# Reading a nanobody interface on La-related protein 1

The surface this nanobody covers on La-related protein 1 (isoform 2, possibly a single domain of it) is a patch of helices and loops where aromatic side chains lie among charged ones. All structures and outcomes here are computed, and none is measured.

Target sequence: MGSSHHHHHHSQELLKDYIKRQIEYYFSVDNLERDFFLRRKMDADGFLPITLIASFHRVQALTTDISLIFAALKDSKVVEIVDEKVRRREEPEKWPLPP

Starting nanobody: EVQLVESGGGLVQPGGSLRLSCAASGRTISNYDLGWFRQAPGQEREFVALITGSDGSPDYSDSAKGRFTISRDNAKNTVYLQMNSLKPEDTGVYFCAAQRESEPEQAYWGQGTQVTVSS

A model of the two together, with the target as the first chain:
């Protein structure tokens, strides 16, 4: 139970952490200030579909499993998931480009 | 690395037309999302139009819809913006941008071309 279960749980948690960090980067101020194509794809409330984010090359390199992306983002303090869409928690309506 | 060069800007009277070109070099951009943005002095950069790399679907700002047309010529590695019924509000520096599908954290930008709509 101890080391074997702990080692397996640790490896799976590391993958989730990589997924979470990658997606949190897209919604970081550093990225959003310069990523106008991403911001154009946002709805007026700052949401992007999780299926769009899952299609990104860097996310595909980590996983093709949408359910794992949901699990990885569940405890994020940077982004939130509502109705299978993802947005930045802080000032989410700041980032979409005007219509 | 991609290098983008805009051309076709100039001075035009209200109601006139211009066609902007953006030639890409360094890499083929056929699978890139391509866009036009503009900026007037003292203002934030404004989205004008984009055309997707995946299926060539265009998307326009409300101010551009019905007056501007974005198109791409993959054989010439070039994106165009046909601007009709120009207004003084369209005045600004027009920038071409390219971003690979699935890599939204990176984009390439041109130097810009000036468009001035004035009597």
């Amino acid at each position: 139970m101890g080391s074997s279960h702990h080692h397996h749980h640790h490896s799976q948690e590391l993958l989730k952490d990589y997924i979470k960090r990658q997606i949190e980067y897209y919604f970081s101020v550093d990225n959003l200030e310069r990523d106008f194509f991403l911001r154009r794809k946002m709805d007026a409330d700052g949401f992007l579909p999780i299926t769009l984010i899952a299609s990104f090359h860097r996310v595909q390199a980590l996983t093709t499993d949408i359910s794992l992306i949901f699990a990885a983002l569940k405890d994020s303090k940077v982004v939130e998931i509502v109705d299978e869409k993802v947005r930045r928690r802080e000032e989410p309506e700041k980032w979409p480009l005007p219509p | 690395e991609v290098q983008l060069v805009e051309s076709g800007g100039g001075l035009v009277q209200p109601g006139g037309s211009l066609r902007l070109s953006c030639a890409a070099s360094g890499r083929t951009i056929s699978n890139y999302d391509l866009g036009w943005f503009r900026q007037a002095p003292g203002q934030e950069r404004e989205f004008v139009a984009l055309i997707t790399g995946s299926d060539g679907s265009p998307d326009y700002s409300d101010s551009a819809k019905g007056r501007f047309t974005i198109s791409r010529d993959n054989a010439k590695n070039t994106v165009y913006l046909q601007m009709n019924s120009l207004k003084p509000e369209d005045t600004g520096v027009y920038f071409c941008a390219a971003q690979r599908e699935s890599e939204p954290e990176q984009a390439y930008w041109g130097q810009g071309t000036q468009v001035t709509v004035s009597s």

Numbering runs sequentially along each chain, without an antibody scheme. Each candidate mutates the working design, the best nanobody so far, and is compared with it.

## 1. D59N

The binder's D59, in CDR2, forms a salt bridge with target R40. What does D59N, similar in shape but neutral, do?

Prediction: Affinity is expected to fall, and the mutation is dropped. The pose shifts, and N59 hydrogen-bonds to the backbone of target P98. The binder's CDR3 loses contacts with target H57 and Y26, while its E44 pairs with target K94 but nears the like-charged target E33. The original salt bridge probably holds the nanobody in position.

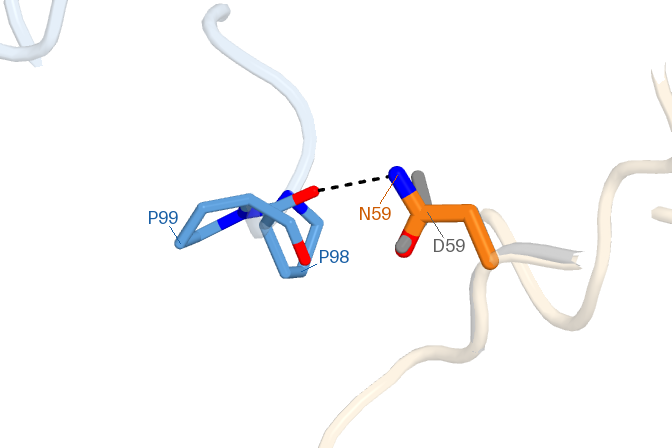
D59N near target P98 and P99, with the old binder laid onto the new pose; in close-ups the old side chain is gray, the new one orange and target residues blue. Here and below, any dashes link polar atoms that lie close in one sampled model; the discussion ignores those that don't recur across predictions.

## 2. G35P

The binder's G35, in CDR1, only grazes target F37. How does G35P fare?

Prediction: It is computed to be strongly unfavorable and is discarded. The model finds no reliable pose. Proline adds bulk and restricts the backbone where there may be room only for glycine.

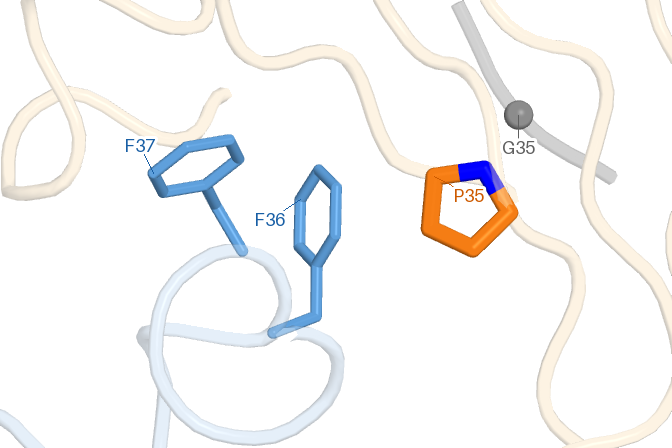
G35P with target F36 and F37.

## 3. S102F

In CDR3, the binder's S102 rests against target H57, and their backbones share a hydrogen bond. What comes of adding a ring with S102F?

Prediction: The mutation is predicted to be harmless but no real help, so serine stays. F102 keeps the backbone bond and reaches target L52. Elsewhere some contacts form, while the binder's W109 leaves target F36, so gains and losses may cancel.

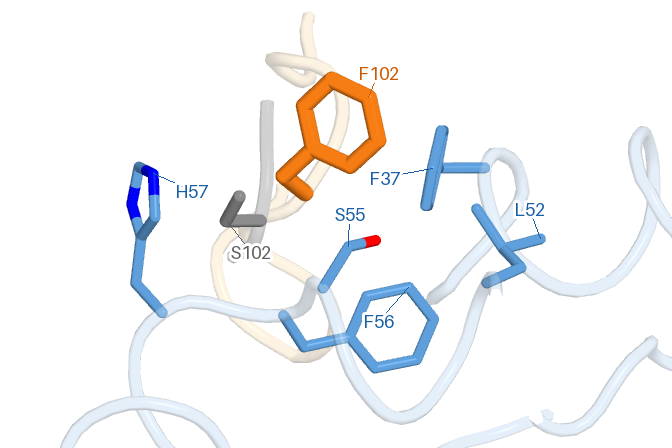
S102F with target F37, L52, S55, F56 and H57.

## 4. P104L

The binder's P104, also in CDR3, nestles against target Y26, L38 and F56. How does another nonpolar residue do here, in P104L?

Prediction: Predicted affinity falls, and proline remains. L104 lies against target R58 instead, and the binder's E105 loses its salt bridge to that arginine. Proline's compact ring seems to suit the hydrophobic cluster and may also shape the loop.

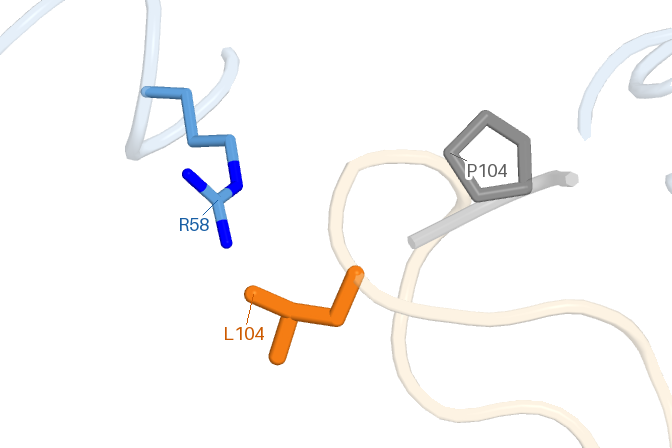
P104L with target R58, the old binder laid onto the new pose.

## 5. A107P

The binder's A107, in CDR3, has no lasting contact with the target. What follows from A107P?

Prediction: This candidate is more likely to bind, by the model, and becomes the working design. P107 meets target R34, D35 and F37, and the binder's Q106 now touches R34 too. The ring probably adds contact surface while steadying the loop.

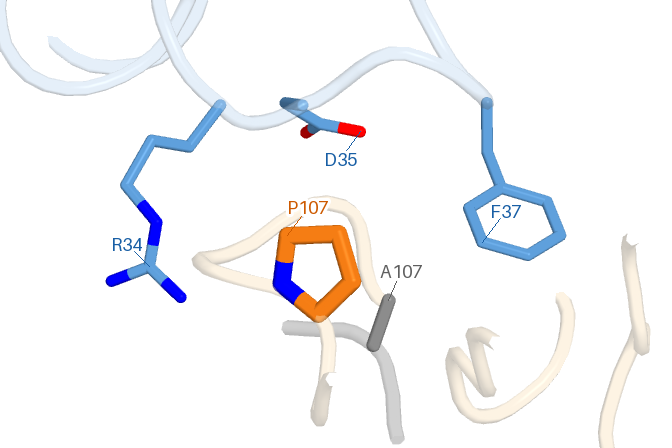
A107P with target R34, D35 and F37.

## 6. G35L and P104D

The binder's G35 skims target F37, and its P104 sits against target Y26, L38 and F56. What happens when G35L and P104D come together?

Prediction: The pair is expected to reduce affinity sharply and is rejected. No dependable pose emerges. Leucine may crowd its site, and aspartate brings charge to a nonpolar cluster, but their effects cannot be separated.

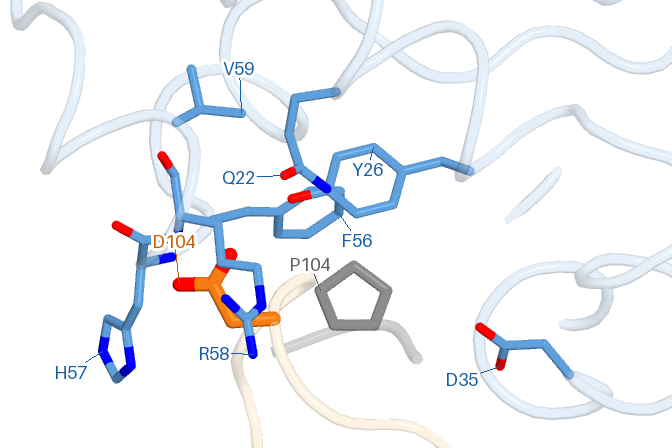
P104D with target Y26, F56 and nearby residues, the variant laid onto the earlier design's pose.

## 7. D59Q

The binder's D59 still pairs with target R40. What about the longer, neutral side chain of D59Q?

Prediction: The candidate is far less likely to bind, by the model, and is set aside. Its placement is uncertain. Glutamine can form hydrogen bonds but cannot balance arginine's charge, which may explain the loss.

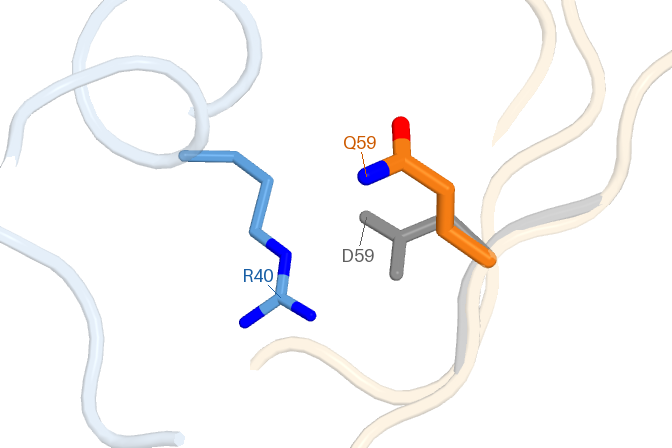
D59Q with target R40, the variant laid onto the earlier design's pose.

## 8. D59Y

An aromatic ring can stack against arginine. How does D59Y compare with the salt bridge between binder D59 and target R40?

Prediction: It is predicted to be very harmful, so aspartate stays. The model cannot place the nanobody with confidence. Tyrosine, like both amides, lacks the negative charge this site appears to need.

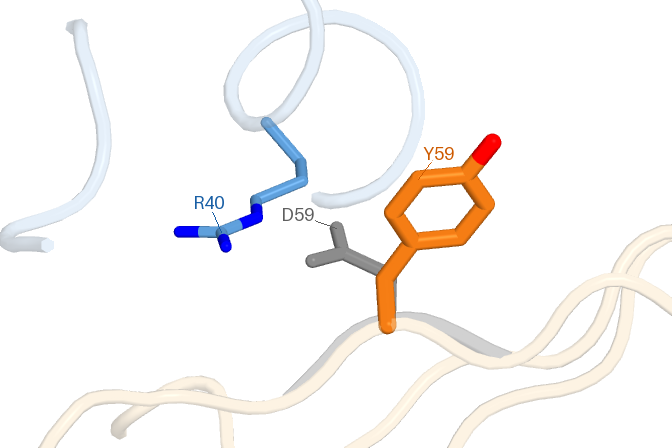
D59Y with target R40, the variant laid onto the earlier design's pose.

## 9. L50G

The binder's L50, in CDR2, touches target F37 in the starting model but has no consistent contact at this stage. What does removing its side chain with L50G do?

Prediction: Predicted affinity falls steeply, and leucine is retained. G50 makes no regular contact either, so the contacts do not explain this. Leucine may support the nanobody's own binding face.

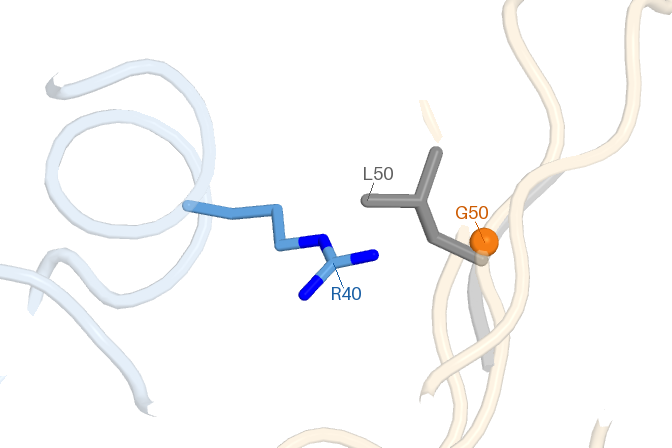
L50G with target R40.

## 10. S102G

The binder's S102 lies against target H57 and bonds to it backbone to backbone. What is the effect of S102G?

Prediction: The mutation is computed to be favorable and is carried forward. G102 gives up the packing but keeps the hydrogen bond. Serine, phenylalanine and glycine all make that bond, suggesting that the backbone matters most and that glycine lets it settle more easily.

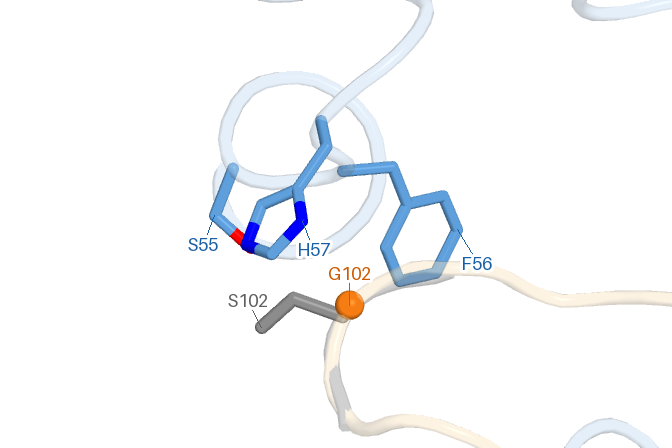
S102G with target S55, F56 and H57.

## 11. P104F

Target Y26, L38 and F56 surround the binder's P104. How does an aromatic residue fare among them, in P104F?

Prediction: It is expected to reduce affinity and is not kept. F104 touches target L38, K41 and F56 but misses Y26. The binder's E103 stops resting on target H57, although new hydrogen bonds form to target H57 and Y25. As with leucine, a larger side chain seems to disturb the loop's fit.

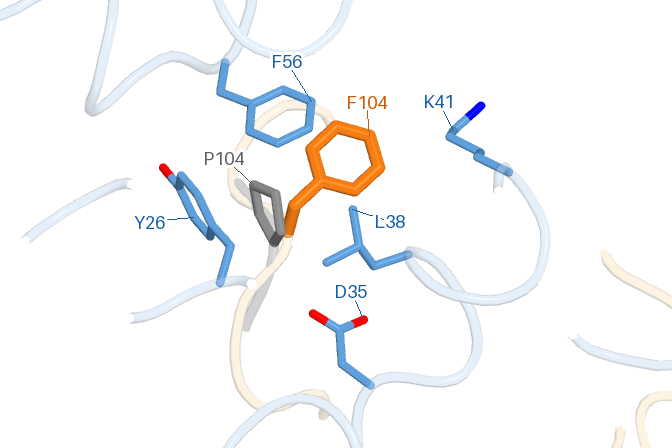
P104F with target Y26, D35, L38, K41 and F56.

## 12. G35S and D59G

The binder's G35 brushes target F37, while its D59 pairs with target R40. What do G35S and D59G do together?

Prediction: They are computed to be highly unfavorable, and neither is adopted. There is no trustworthy pose. Losing the charge at 59 or filling the space at 35 could each be responsible.

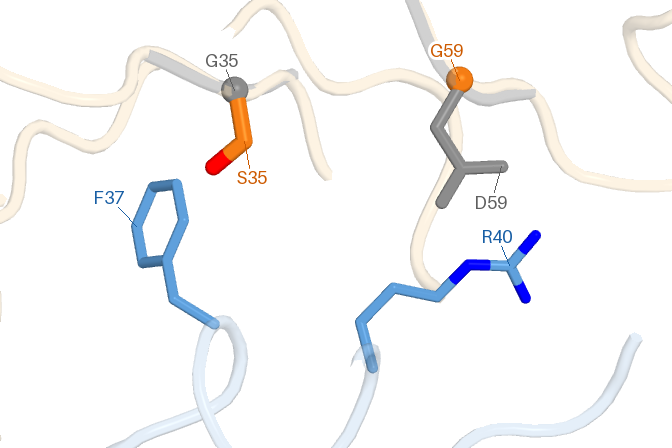
D59G and G35S with target F37 and R40, the variant laid onto the earlier design's pose.

## 13. T28P and D33E

In the binder's CDR1, T28 has no stable target contact, while D33 touches target F37 and forms a salt bridge with target K41. What results from T28P with D33E?

Prediction: Predicted affinity rises, and both join the working design. E33 keeps the same partners, P28 stays clear of the target, and an on-and-off contact between binder L50 and target F37 is lost. Glutamate's reach or proline's stiffness might help, but neither can be credited alone.

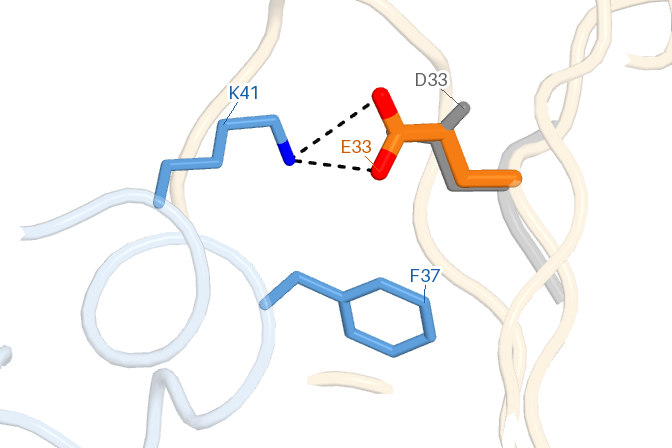
D33E with target F37 and K41.

## 14. Q106E

The binder's Q106, in CDR3, leans on target R34. What does a negative charge do here, in Q106E?

Prediction: It is expected to enhance affinity and is kept. E106 still lies against target R34. No salt bridge appears, but a looser attraction between opposite charges is a plausible reason.

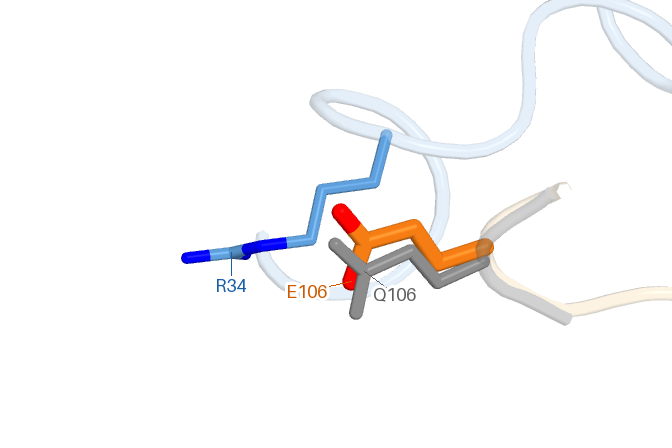
Q106E with target R34.

## 15. G35S

The binder's G35 makes only glancing contact with target F37. How does G35S fare alone?

Prediction: It is predicted to be severely harmful, and glycine stays. S35 presses against target F37, and the binder's own F37 gains contact with target L97. These added contacts do not explain the loss. Every candidate replacing this glycine fares badly, which suggests a tight space or a backbone that needs glycine.

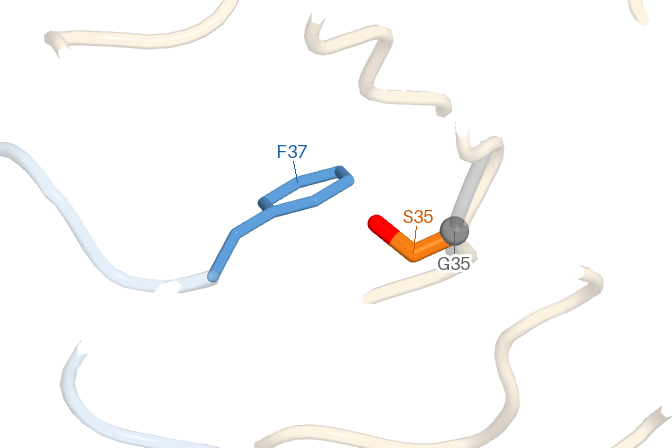
G35S with target F37.

## 16. L34M

The binder's L34, in CDR1, scarcely reaches target F37. What does the more flexible side chain of L34M do?

Prediction: Predicted affinity is essentially unchanged, so leucine remains. M34 is just as peripheral, and either side chain probably serves mainly the nanobody's core.

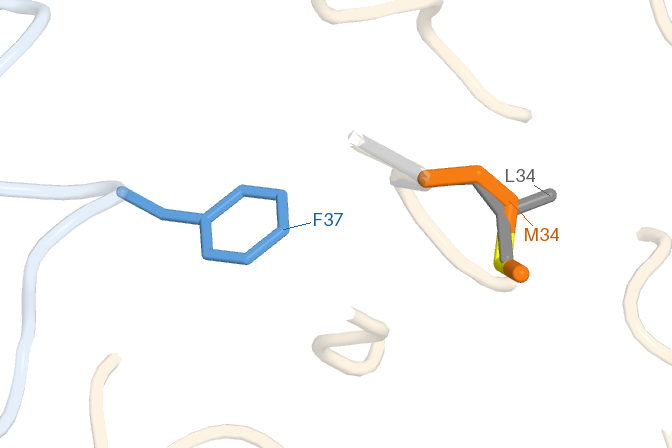
L34M with target F37.

## The resulting design

The best design is candidate 14, carrying T28P, D33E, S102G, Q106E and A107P. Its interface is modelled with confidence, and it is predicted to bind far better than the starting nanobody.

Final sequence: EVQLVESGGGLVQPGGSLRLSCAASGRPISNYELGWFRQAPGQEREFVALITGSDGSPDYSDSAKGRFTISRDNAKNTVYLQMNSLKPEDTGVYFCAAQREGEPEEPYWGQGTQVTVSS

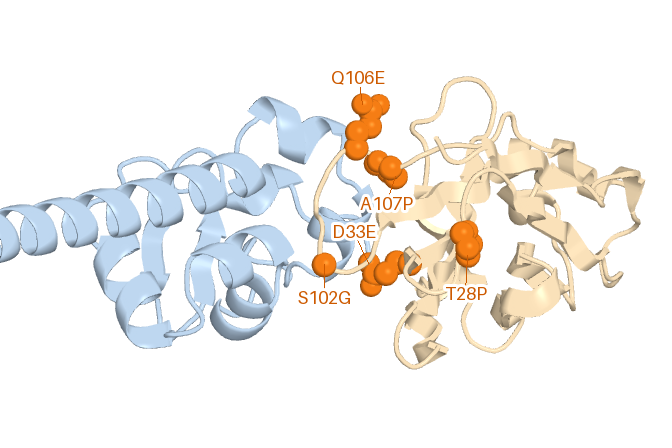
The whole final complex, with the target pale blue, the binder pale orange and side chains that differ from the start as orange spheres.

## What this target wants

The predictions favor close cover of the target's aromatic residues. Target F37 is enclosed by binder E33, A97, Q99 and P107, and target F36 by the binder's framework residues F37, R45 and W109. Binder P104 suits the cluster of target Y26, L38 and F56 better than the larger nonpolar residues tried.

They also favor acidic side chains facing the target's basic ones: binder D59 at target R40, binder E33 at target K41 and binder E106 at target R34. At binder position 102, glycine does best, keeping a backbone hydrogen bond to target H57.

By the model, the things to avoid are removing the charge at binder position 59, replacing binder G35 or P104, and stripping away the side chain of binder L50.